# Tracing a minibinder's contacts, substitution by substitution

The target is the PiggyBac transposable element-derived protein domain-containing protein of Aphanomyces astaci, possibly just one domain of it.

Target sequence: MSQVYHAHSQHVEEADDSPTPVIDSFFSQGGNASLSTMTNFTLSEFESIWAIVESAMVTTWTMGRGRKSMTSPKDAFFMAMSVLKHCNAWDKHALDYKMKAPTFEKMIHRVFDTVEPILYEHFVKPISMTR

Starting minibinder: SIKEIIKELLELIKNYKDEEFTKEAKIKLLLLKIKILREEMYDKKKGKDEKVLKLKKKLMNFVNEVMDNNFGNIKKENIEEIIEIIEEIIEEEE

Predicted starting complex, target first:
Amino acid sequence: MSQVYHAHSQHVEEADDSPTPVIDSFFSQGGNASLSTMTNFTLSEFESIWAIVESAMVTTWTMGRGRKSMTSPKDAFFMAMSVLKHCNAWDKHALDYKMKAPTFEKMIHRVFDTVEPILYEHFVKPISMTR
Amino acid sequence: SIKEIIKELLELIKNYKDEEFTKEAKIKLLLLKIKILREEMYDKKKGKDEKVLKLKKKLMNFVNEVMDNNFGNIKKENIEEIIEIIEEIIEEEE
């Protein structure tokens, strides 16, 4: 549990024990409208997509080489989707999430590497039991 | 494979109605954005022609506008422009 002192003086309005403080912050601002503005998806849509990639994302975040991310895998996925919608410069995106640009960019590409094949297989590849 | 994804994008646009894109359609567009963004980074590392990089950025911007204007704000001349961009990308990568 983070200090009340810490949470109340920042832009973060949510309880610090949230596993996904980034997502919670945007949802508290305007619910589905805020999430759609950031990602093109409602909360329900986002959650259904997350369920598909969750196992791989959690595994990648806990068993990856070297550096441990301060960002939860679900928040990282959300941030990656916001990058895809807004397509700003990496420095701009990183600043918006209070991260250093090289760290942010590496995290987002790690998300892409993890989720792209799963989503492609699930939503795009025609069902071919032989392929 | 970018050719296959581009063909799906064009079919979505041609079949567009006054309905919101389904979750599945939005995910297909998302995957196209991922592919474009990763190839842009790869192309820069390989020293690819600046023309190809510019064309891929224009394609990304078009995909973003399609997602933002899925209620029929897309004009015919914008579609024709993106088809030309796609054809140029294909020719340059041949």

Every structure and every effect on binding here is a computed prediction, not a measurement.

## 1. Position 33

Problem: Binder Lys33, in helix 2, packs against the target's Leu84 and hydrogen-bonds to its backbone. Might the lysine 33 to glutamine variant be expected to bind more poorly?

Solution: No; it is predicted to bind better and becomes the parent sequence. Glutamine keeps both contacts without a charge, which may suit this greasy neighbor. Binder Asn64 also gains a hydrogen bond to target Asn40.

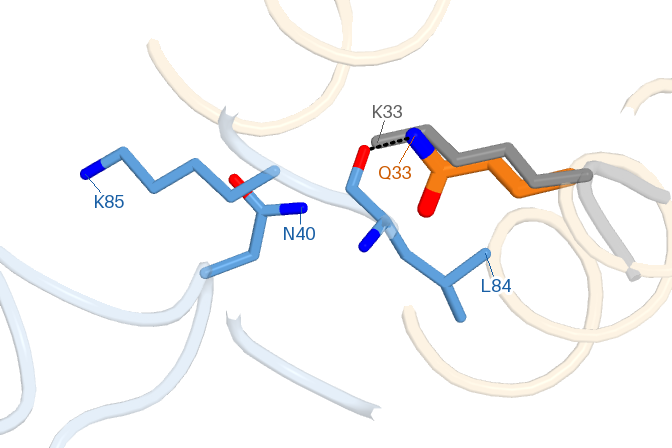
Lysine 33 to glutamine near Asn40, Leu84 and Lys85, with the old side chain gray, the new one orange and target residues blue. In every panel, a dashed line is a polar contact in that particular model; a bond that most other predictions lack is treated as absent in the text.

## 2. Positions 23 and 67

Problem: Binder Lys23 hydrogen-bonds to target Ser48, and Met67, in helix 3, rests on target Asn40. Could lysine 23 to leucine with methionine 67 to isoleucine cost some grip?

Solution: No, the predicted grip stays about as before, so the parent sequence stands. Leu23 trades its polar contact for packing on target Phe41, Glu45, Ile49 and Phe123, perhaps an even exchange. Ile67 still meets Asn40.

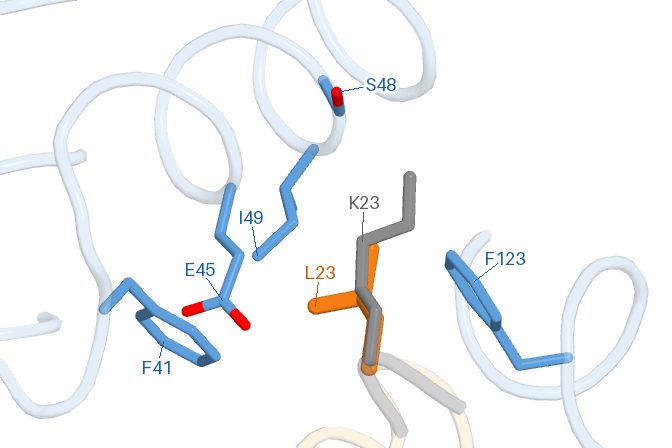
Lysine 23 to leucine beside target Phe41, Glu45, Ser48, Ile49 and Phe123.

## 3. Positions 26 and 27

Problem: Binder Lys26 bonds to the target's Asn40 backbone and salt-bridges Glu45, while Ile27 touches target Ile49, Leu119 and Phe123. Is lysine 26 to leucine with isoleucine 27 to valine an upgrade?

Solution: No, it is a predicted downgrade. Leucine cannot make either polar link, the shorter valine misses Leu119, and the binder shifts. Either loss could be responsible.

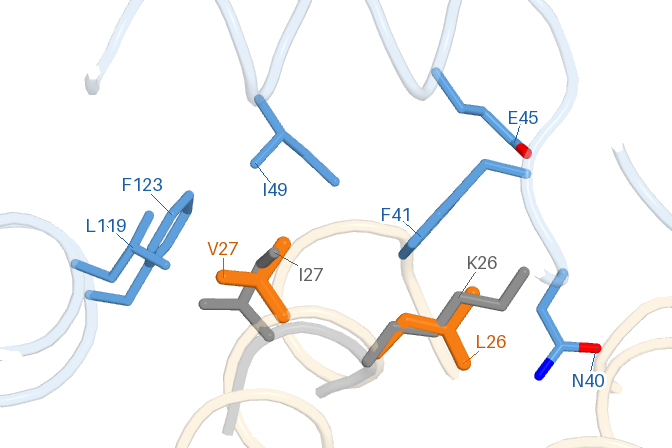
Lysine 26 to leucine and isoleucine 27 to valine near target Asn40, Glu45, Ile49 and Leu119.

## 4. Positions 34 and 38

Problem: Binder Ile34 packs on target Leu84, Phe112 and Glu116, and Arg38 salt-bridges Asp113 and Glu116. Is binding better with isoleucine 34 to valine and arginine 38 to tryptophan?

Solution: No, it is predicted to be far worse, and the binder has no reliable placement. Trimming a hydrophobic anchor while putting a bulky, uncharged ring beside two acids plausibly undoes the fit.

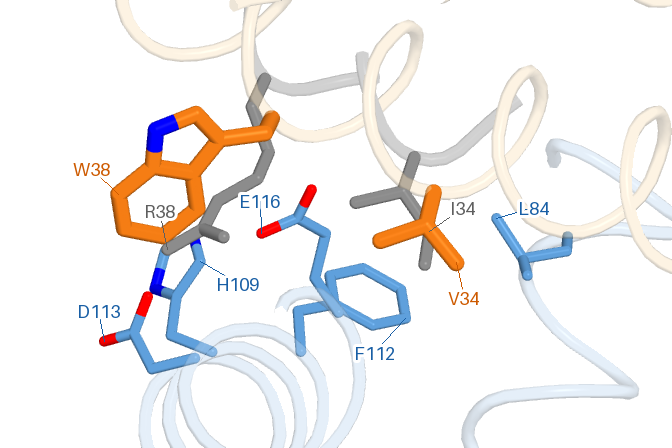
Isoleucine 34 to valine and arginine 38 to tryptophan near target Leu84, Phe112, Asp113 and Glu116.

## 5. Position 68

Problem: Binder Asp68 only grazes target Asn40. What is the predicted binding consequence of aspartate 68 to leucine?

Solution: Negligible. Leu68 finds no lasting partner, suggesting that this position lies outside the working interface.

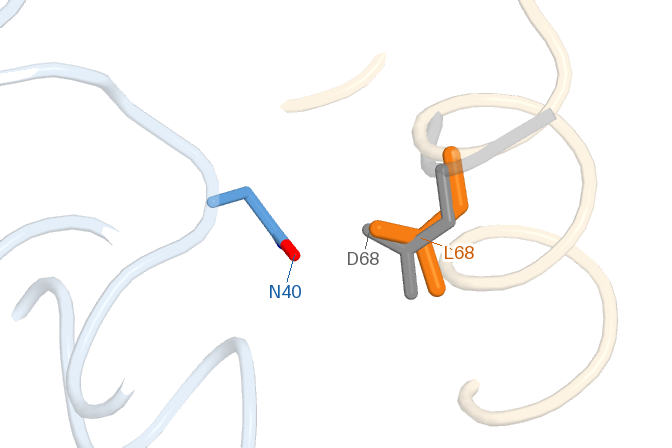
Aspartate 68 to leucine near target Asn40.

## 6. Positions 4 and 60

Problem: Binder Glu4, in helix 1, has no regular target contact, while Met60, in helix 3, packs on target Leu84 and Cys87. Do glutamate 4 to alanine and methionine 60 to isoleucine leave binding intact?

Solution: Yes, and predicted binding improves greatly, so both enter the parent sequence. Ala4 stays clear of the target, Ile60 keeps the same partners, and binder Lys44 gains a salt bridge to target Glu105. Stiffer packing from isoleucine or a steadier helix from alanine might contribute, but the two cannot be separated.

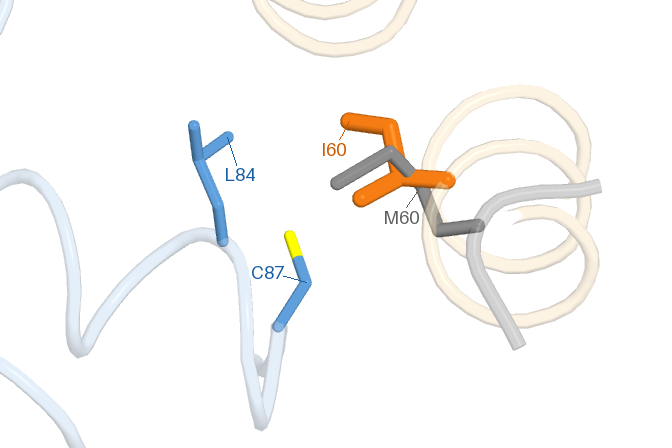
Methionine 60 to isoleucine beside target Leu84 and Cys87.

## 7. Position 35

Problem: Binder Lys35 brushes target Glu116. Might the lysine 35 to glutamine variant be expected to bind more poorly?

Solution: Yes, far poorer binding is expected, although Gln35 hydrogen-bonds to Glu116. Binder Glu24, Ile27 and Leu37 lose packing on target Phe123, Phe41 and Trp90, respectively. Those losses may matter, but the local contacts do not explain the drop.

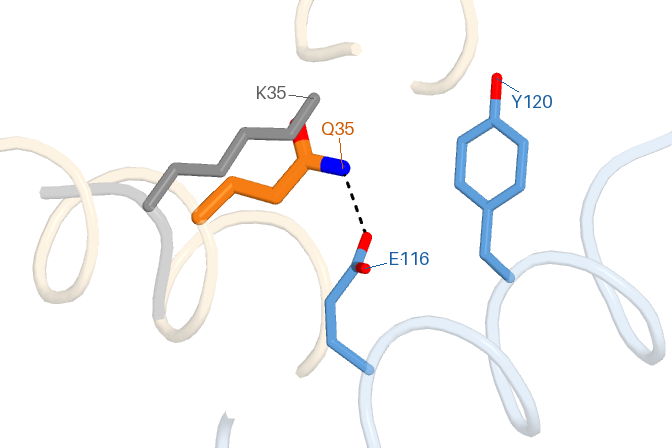
Lysine 35 to glutamine near target Glu116 and Tyr120.

## 8. Positions 37, 38, 67 and 91

Problem: Binder Leu37 touches target Trp90, His109 and Phe112, Arg38 pairs with Asp113, Met67 meets Asn40, and Glu91 has no partner. Could leucine 37 to methionine, arginine 38 to lysine, methionine 67 to phenylalanine and glutamate 91 to lysine cost some grip?

Solution: No, the predicted grip tightens, and all four join the parent sequence. Met37 spans target Leu84, Trp90 and Phe112, Lys38 bridges both Asp113 and Glu116, and Phe67 adds Phe41. Lys91 remains off the interface. Fuller packing and charge pairing probably help, though no substitution can be singled out.

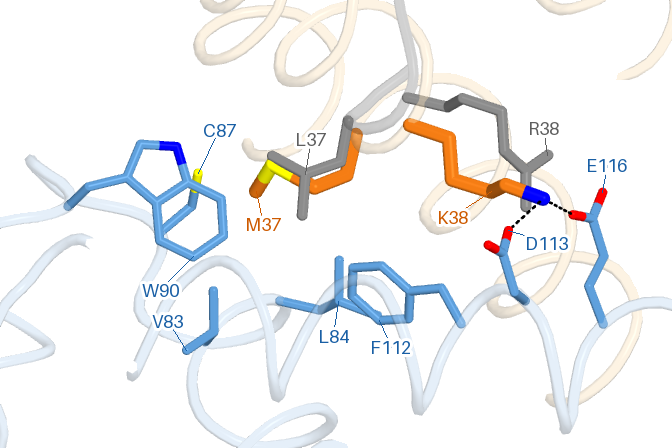
Leucine 37 to methionine and arginine 38 to lysine near target Leu84, Trp90, Phe112, Asp113 and Glu116.

## 9. Positions 28 and 63

Problem: Binder Lys28 skims target Phe123 and Val124, while Val63 has no stable contact. Is lysine 28 to leucine with valine 63 to isoleucine an upgrade?

Solution: No, the prediction is a downgrade. Leu28 settles on Phe123 and Ile63 stays off the target, but binder Met37 and Glu40 lose target Trp90. A gain at one end may unsettle the other.

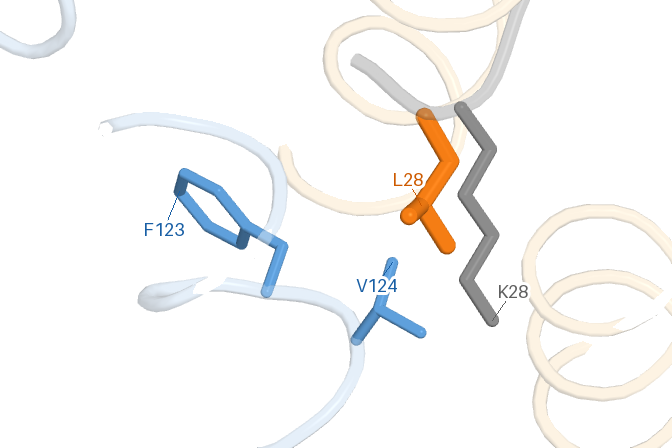
Lysine 28 to leucine near target Phe123 and Val124.

## 10. Position 35

Problem: In the current parent sequence, Lys35 still only brushes target Glu116. Is binding better with lysine 35 to glutamine now?

Solution: No, it is predicted to be about the same, and lysine stays. Gln35 also just grazes Glu116. The contrast with variant 7 suggests that this substitution's effect depends on the surrounding sequence.

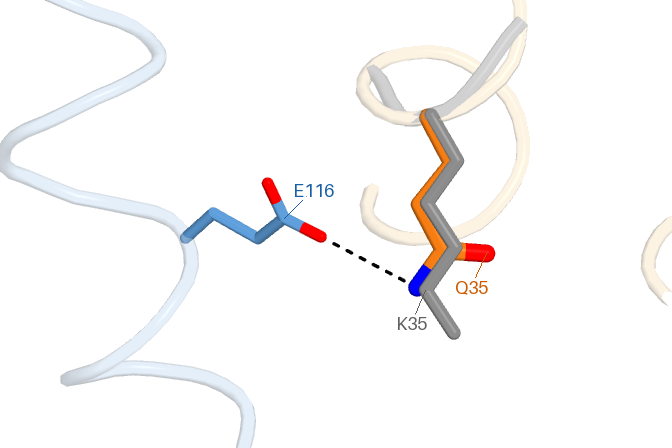
Lysine 35 to glutamine beside target Glu116.

## 11. Positions 30, 38, 40 and 57

Problem: Binder Leu30 packs on target Phe41 and Met81, Lys38 bridges Asp113 and Glu116, Glu40 bonds to Trp90, and Lys57 bonds to the Asn88 backbone. What verdict describes the predicted effect of leucine 30 to glutamate, lysine 38 to asparagine, glutamate 40 to phenylalanine and lysine 57 to phenylalanine?

Solution: Decline. Glu30 puts a charge among hydrophobic residues, Asn38 exchanges its salt bridges for a hydrogen bond to Asp113, and neither phenylalanine can keep the old hydrogen bond. Any of these could hurt.

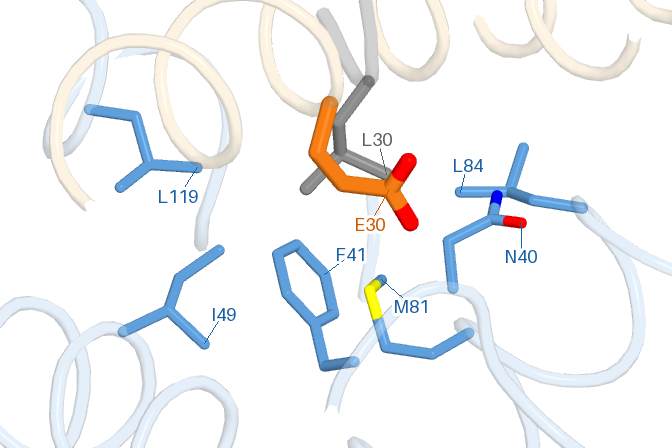
Leucine 30 to glutamate among target Phe41, Ile49, Met81 and Leu84.

## 12. Positions 30, 35, 44 and 67

Problem: Binder Leu30 touches target Phe41 and Met81, Lys35 grazes Glu116, Lys44 pairs with Glu105, and Phe67 covers Asn40 and Phe41. Do leucine 30 to valine, lysine 35 to isoleucine, lysine 44 to methionine and phenylalanine 67 to isoleucine leave binding intact?

Solution: No, they impair predicted binding. Val30 loses Met81, Met44 leaves the target, and Ile67 loses Phe41. Ile35 packs on target Glu116 and Tyr120, apparently too little to compensate.

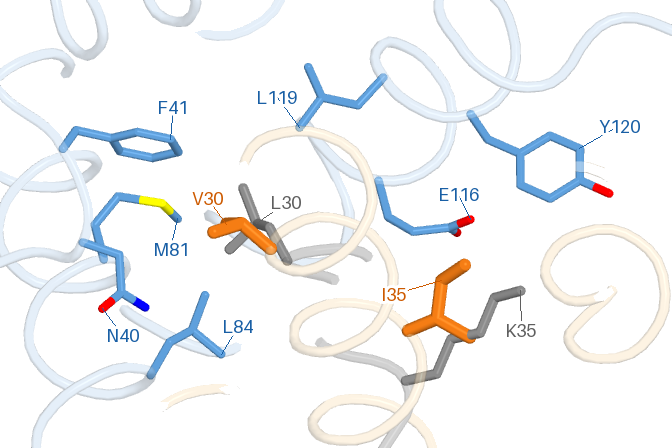
Leucine 30 to valine and lysine 35 to isoleucine near target Phe41, Met81, Glu116 and Tyr120.

## 13. Positions 31 and 34

Problem: Binder Leu31 lies against target Glu116, Leu119 and Tyr120, and Ile34 against Phe112 and Glu116. Might leucine 31 to alanine with isoleucine 34 to leucine be expected to weaken binding?

Solution: Yes, poorer binding is expected. Leu34 adds target Leu84 and Val115, but Ala31 retains only Leu119, probably leaving a gap.

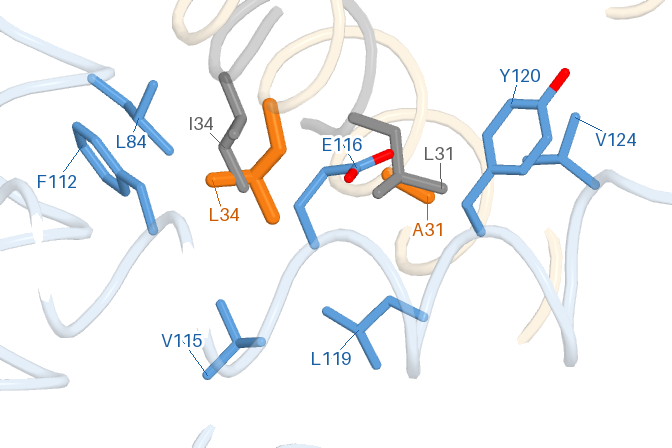
Leucine 31 to alanine and isoleucine 34 to leucine near target Leu84, Phe112, Val115, Leu119 and Tyr120.

## 14. Positions 23 and 24

Problem: Binder Lys23 bonds to target Ser48, and both it and Glu24 pack on Phe123. Could lysine 23 to methionine with glutamate 24 to tyrosine cost some grip?

Solution: Yes, the predicted grip loosens sharply. Met23 packs on target Glu45 and Phe123 without the Ser48 bond, and Tyr24 hardly reaches Phe123. Variant 2 tolerates losing that bond, so suspicion leans toward the tyrosine.

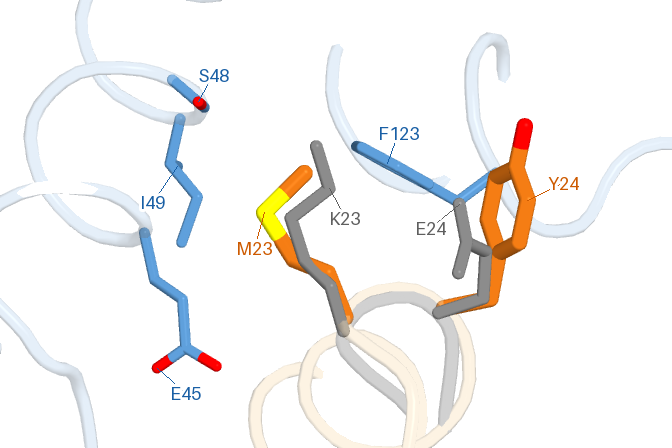
Lysine 23 to methionine and glutamate 24 to tyrosine near target Glu45, Ser48 and Phe123.

## 15. Positions 38 and 64

Problem: Binder Lys38 bridges target Asp113 and Glu116, while Asn64 hydrogen-bonds to Asn40 and the backbones of Leu84 and Lys85. Is lysine 38 to asparagine with asparagine 64 to tryptophan an upgrade?

Solution: No, it is a large predicted downgrade. Asn38 only skims target His109 and Phe112, and Trp64 merely leans on Asn40. Losing both polar networks is the likely cause.

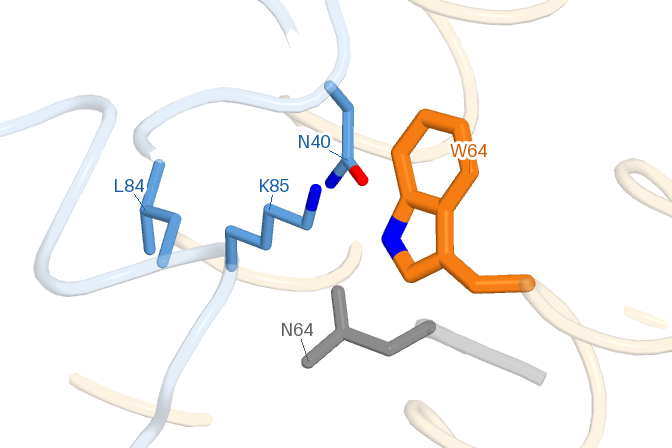
Asparagine 64 to tryptophan near target Asn40, Leu84 and Lys85.

## 16. Positions 23 and 41

Problem: Binder Lys23 bonds to target Ser48, and Met41 touches Trp90, Glu105, His109 and Phe112. Is binding better with lysine 23 to glutamine and methionine 41 to isoleucine?

Solution: No, the prediction is about the same, and neither is kept. Gln23 preserves the hydrogen bond, while Ile41 retains Trp90 and His109, which seems sufficient.

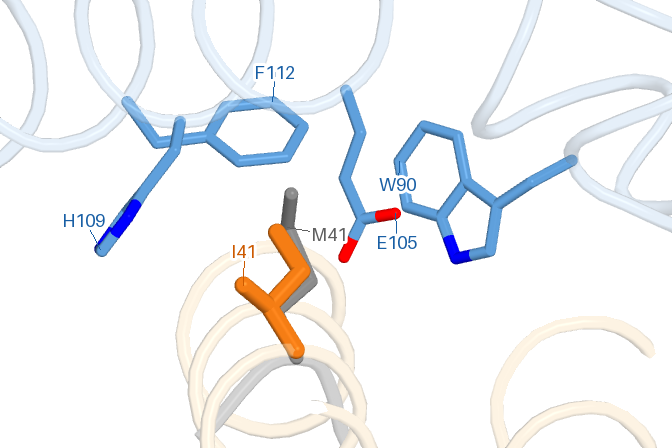
Methionine 41 to isoleucine near target Trp90, Glu105, His109 and Phe112.

## 17. Positions 24, 31, 37 and 64

Problem: Binder Glu24 touches target Phe123, Leu31 meets Glu116, Leu119 and Tyr120, Met37 spans Leu84, Trp90 and Phe112, and Asn64 bonds to Asn40, Leu84 and Lys85. What verdict describes the predicted effect of glutamate 24 to serine, leucine 31 to valine, methionine 37 to phenylalanine and asparagine 64 to valine?

Solution: Decline, and a steep one. The binder shifts, Ser24 loses contact, Val31 trades Glu116 for Val124, and Val64 cannot keep the hydrogen bonds. Phe37 adds target Val83, but the losses presumably dominate.

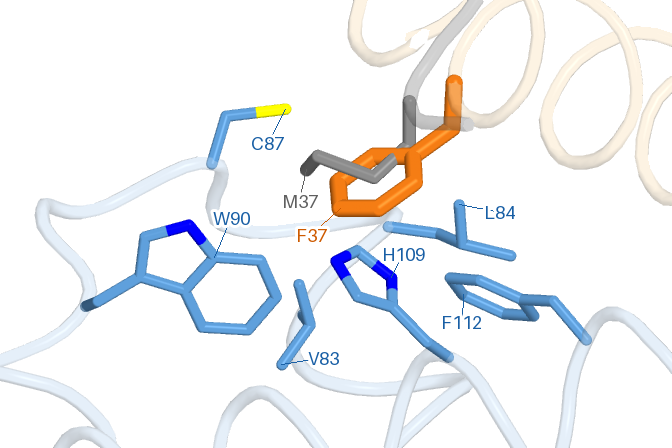
Methionine 37 to phenylalanine among target Val83, Leu84, Trp90 and Phe112.

## What this target wants

Variant 8 is the best overall, with a confidently modelled interface and far better predicted binding than the start. It carries Ala4, Gln33, Met37, Lys38, Ile60, Phe67 and Lys91.

Final sequence: SIKAIIKELLELIKNYKDEEFTKEAKIKLLLLQIKIMKEEMYDKKKGKDEKVLKLKKKLINFVNEVFDNNFGNIKKENIEEIIEIIEEIIKEEE

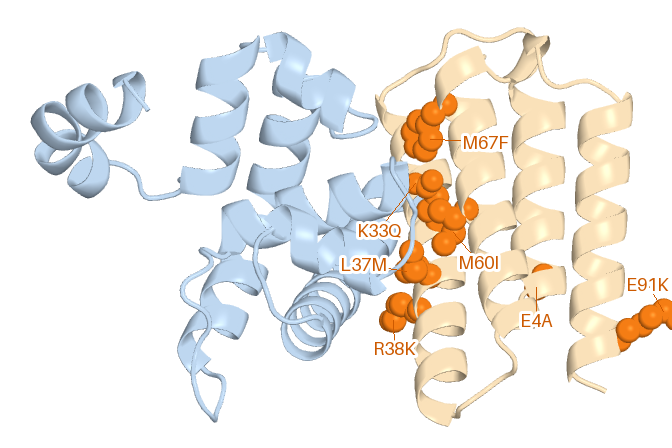
The final complex, with the target pale blue, the binder pale orange and side chains that differ from the start as orange spheres.

The predictions favor a hydrophobic stripe along binder helix 2. Ile27, Leu30 and Leu31 cover the target's Phe41, Ile49, Met81, Leu119 and Tyr120, while Ile34, Met37 and Met41 cover its Leu84, Trp90 and Phe112. From helix 3, Ile60 meets target Leu84 and Cys87, and Phe67 meets Phe41.

Around that stripe, they favor positive charges at binder positions 26, 38 and 44, facing target Glu45, Asp113 with Glu116, and Glu105. They also favor neutral amides at 33 and 64 beside target Leu84, and keeping Glu24 against Phe123. Binder positions 23, 41 and 68 appear more forgiving.

The predictions disfavor variants that shrink the hydrophobic anchors, bury a charge at 30, remove the salt bridges or replace Asn64. Most of that evidence comes from combined substitutions, so it says more about these patterns than about any single residue.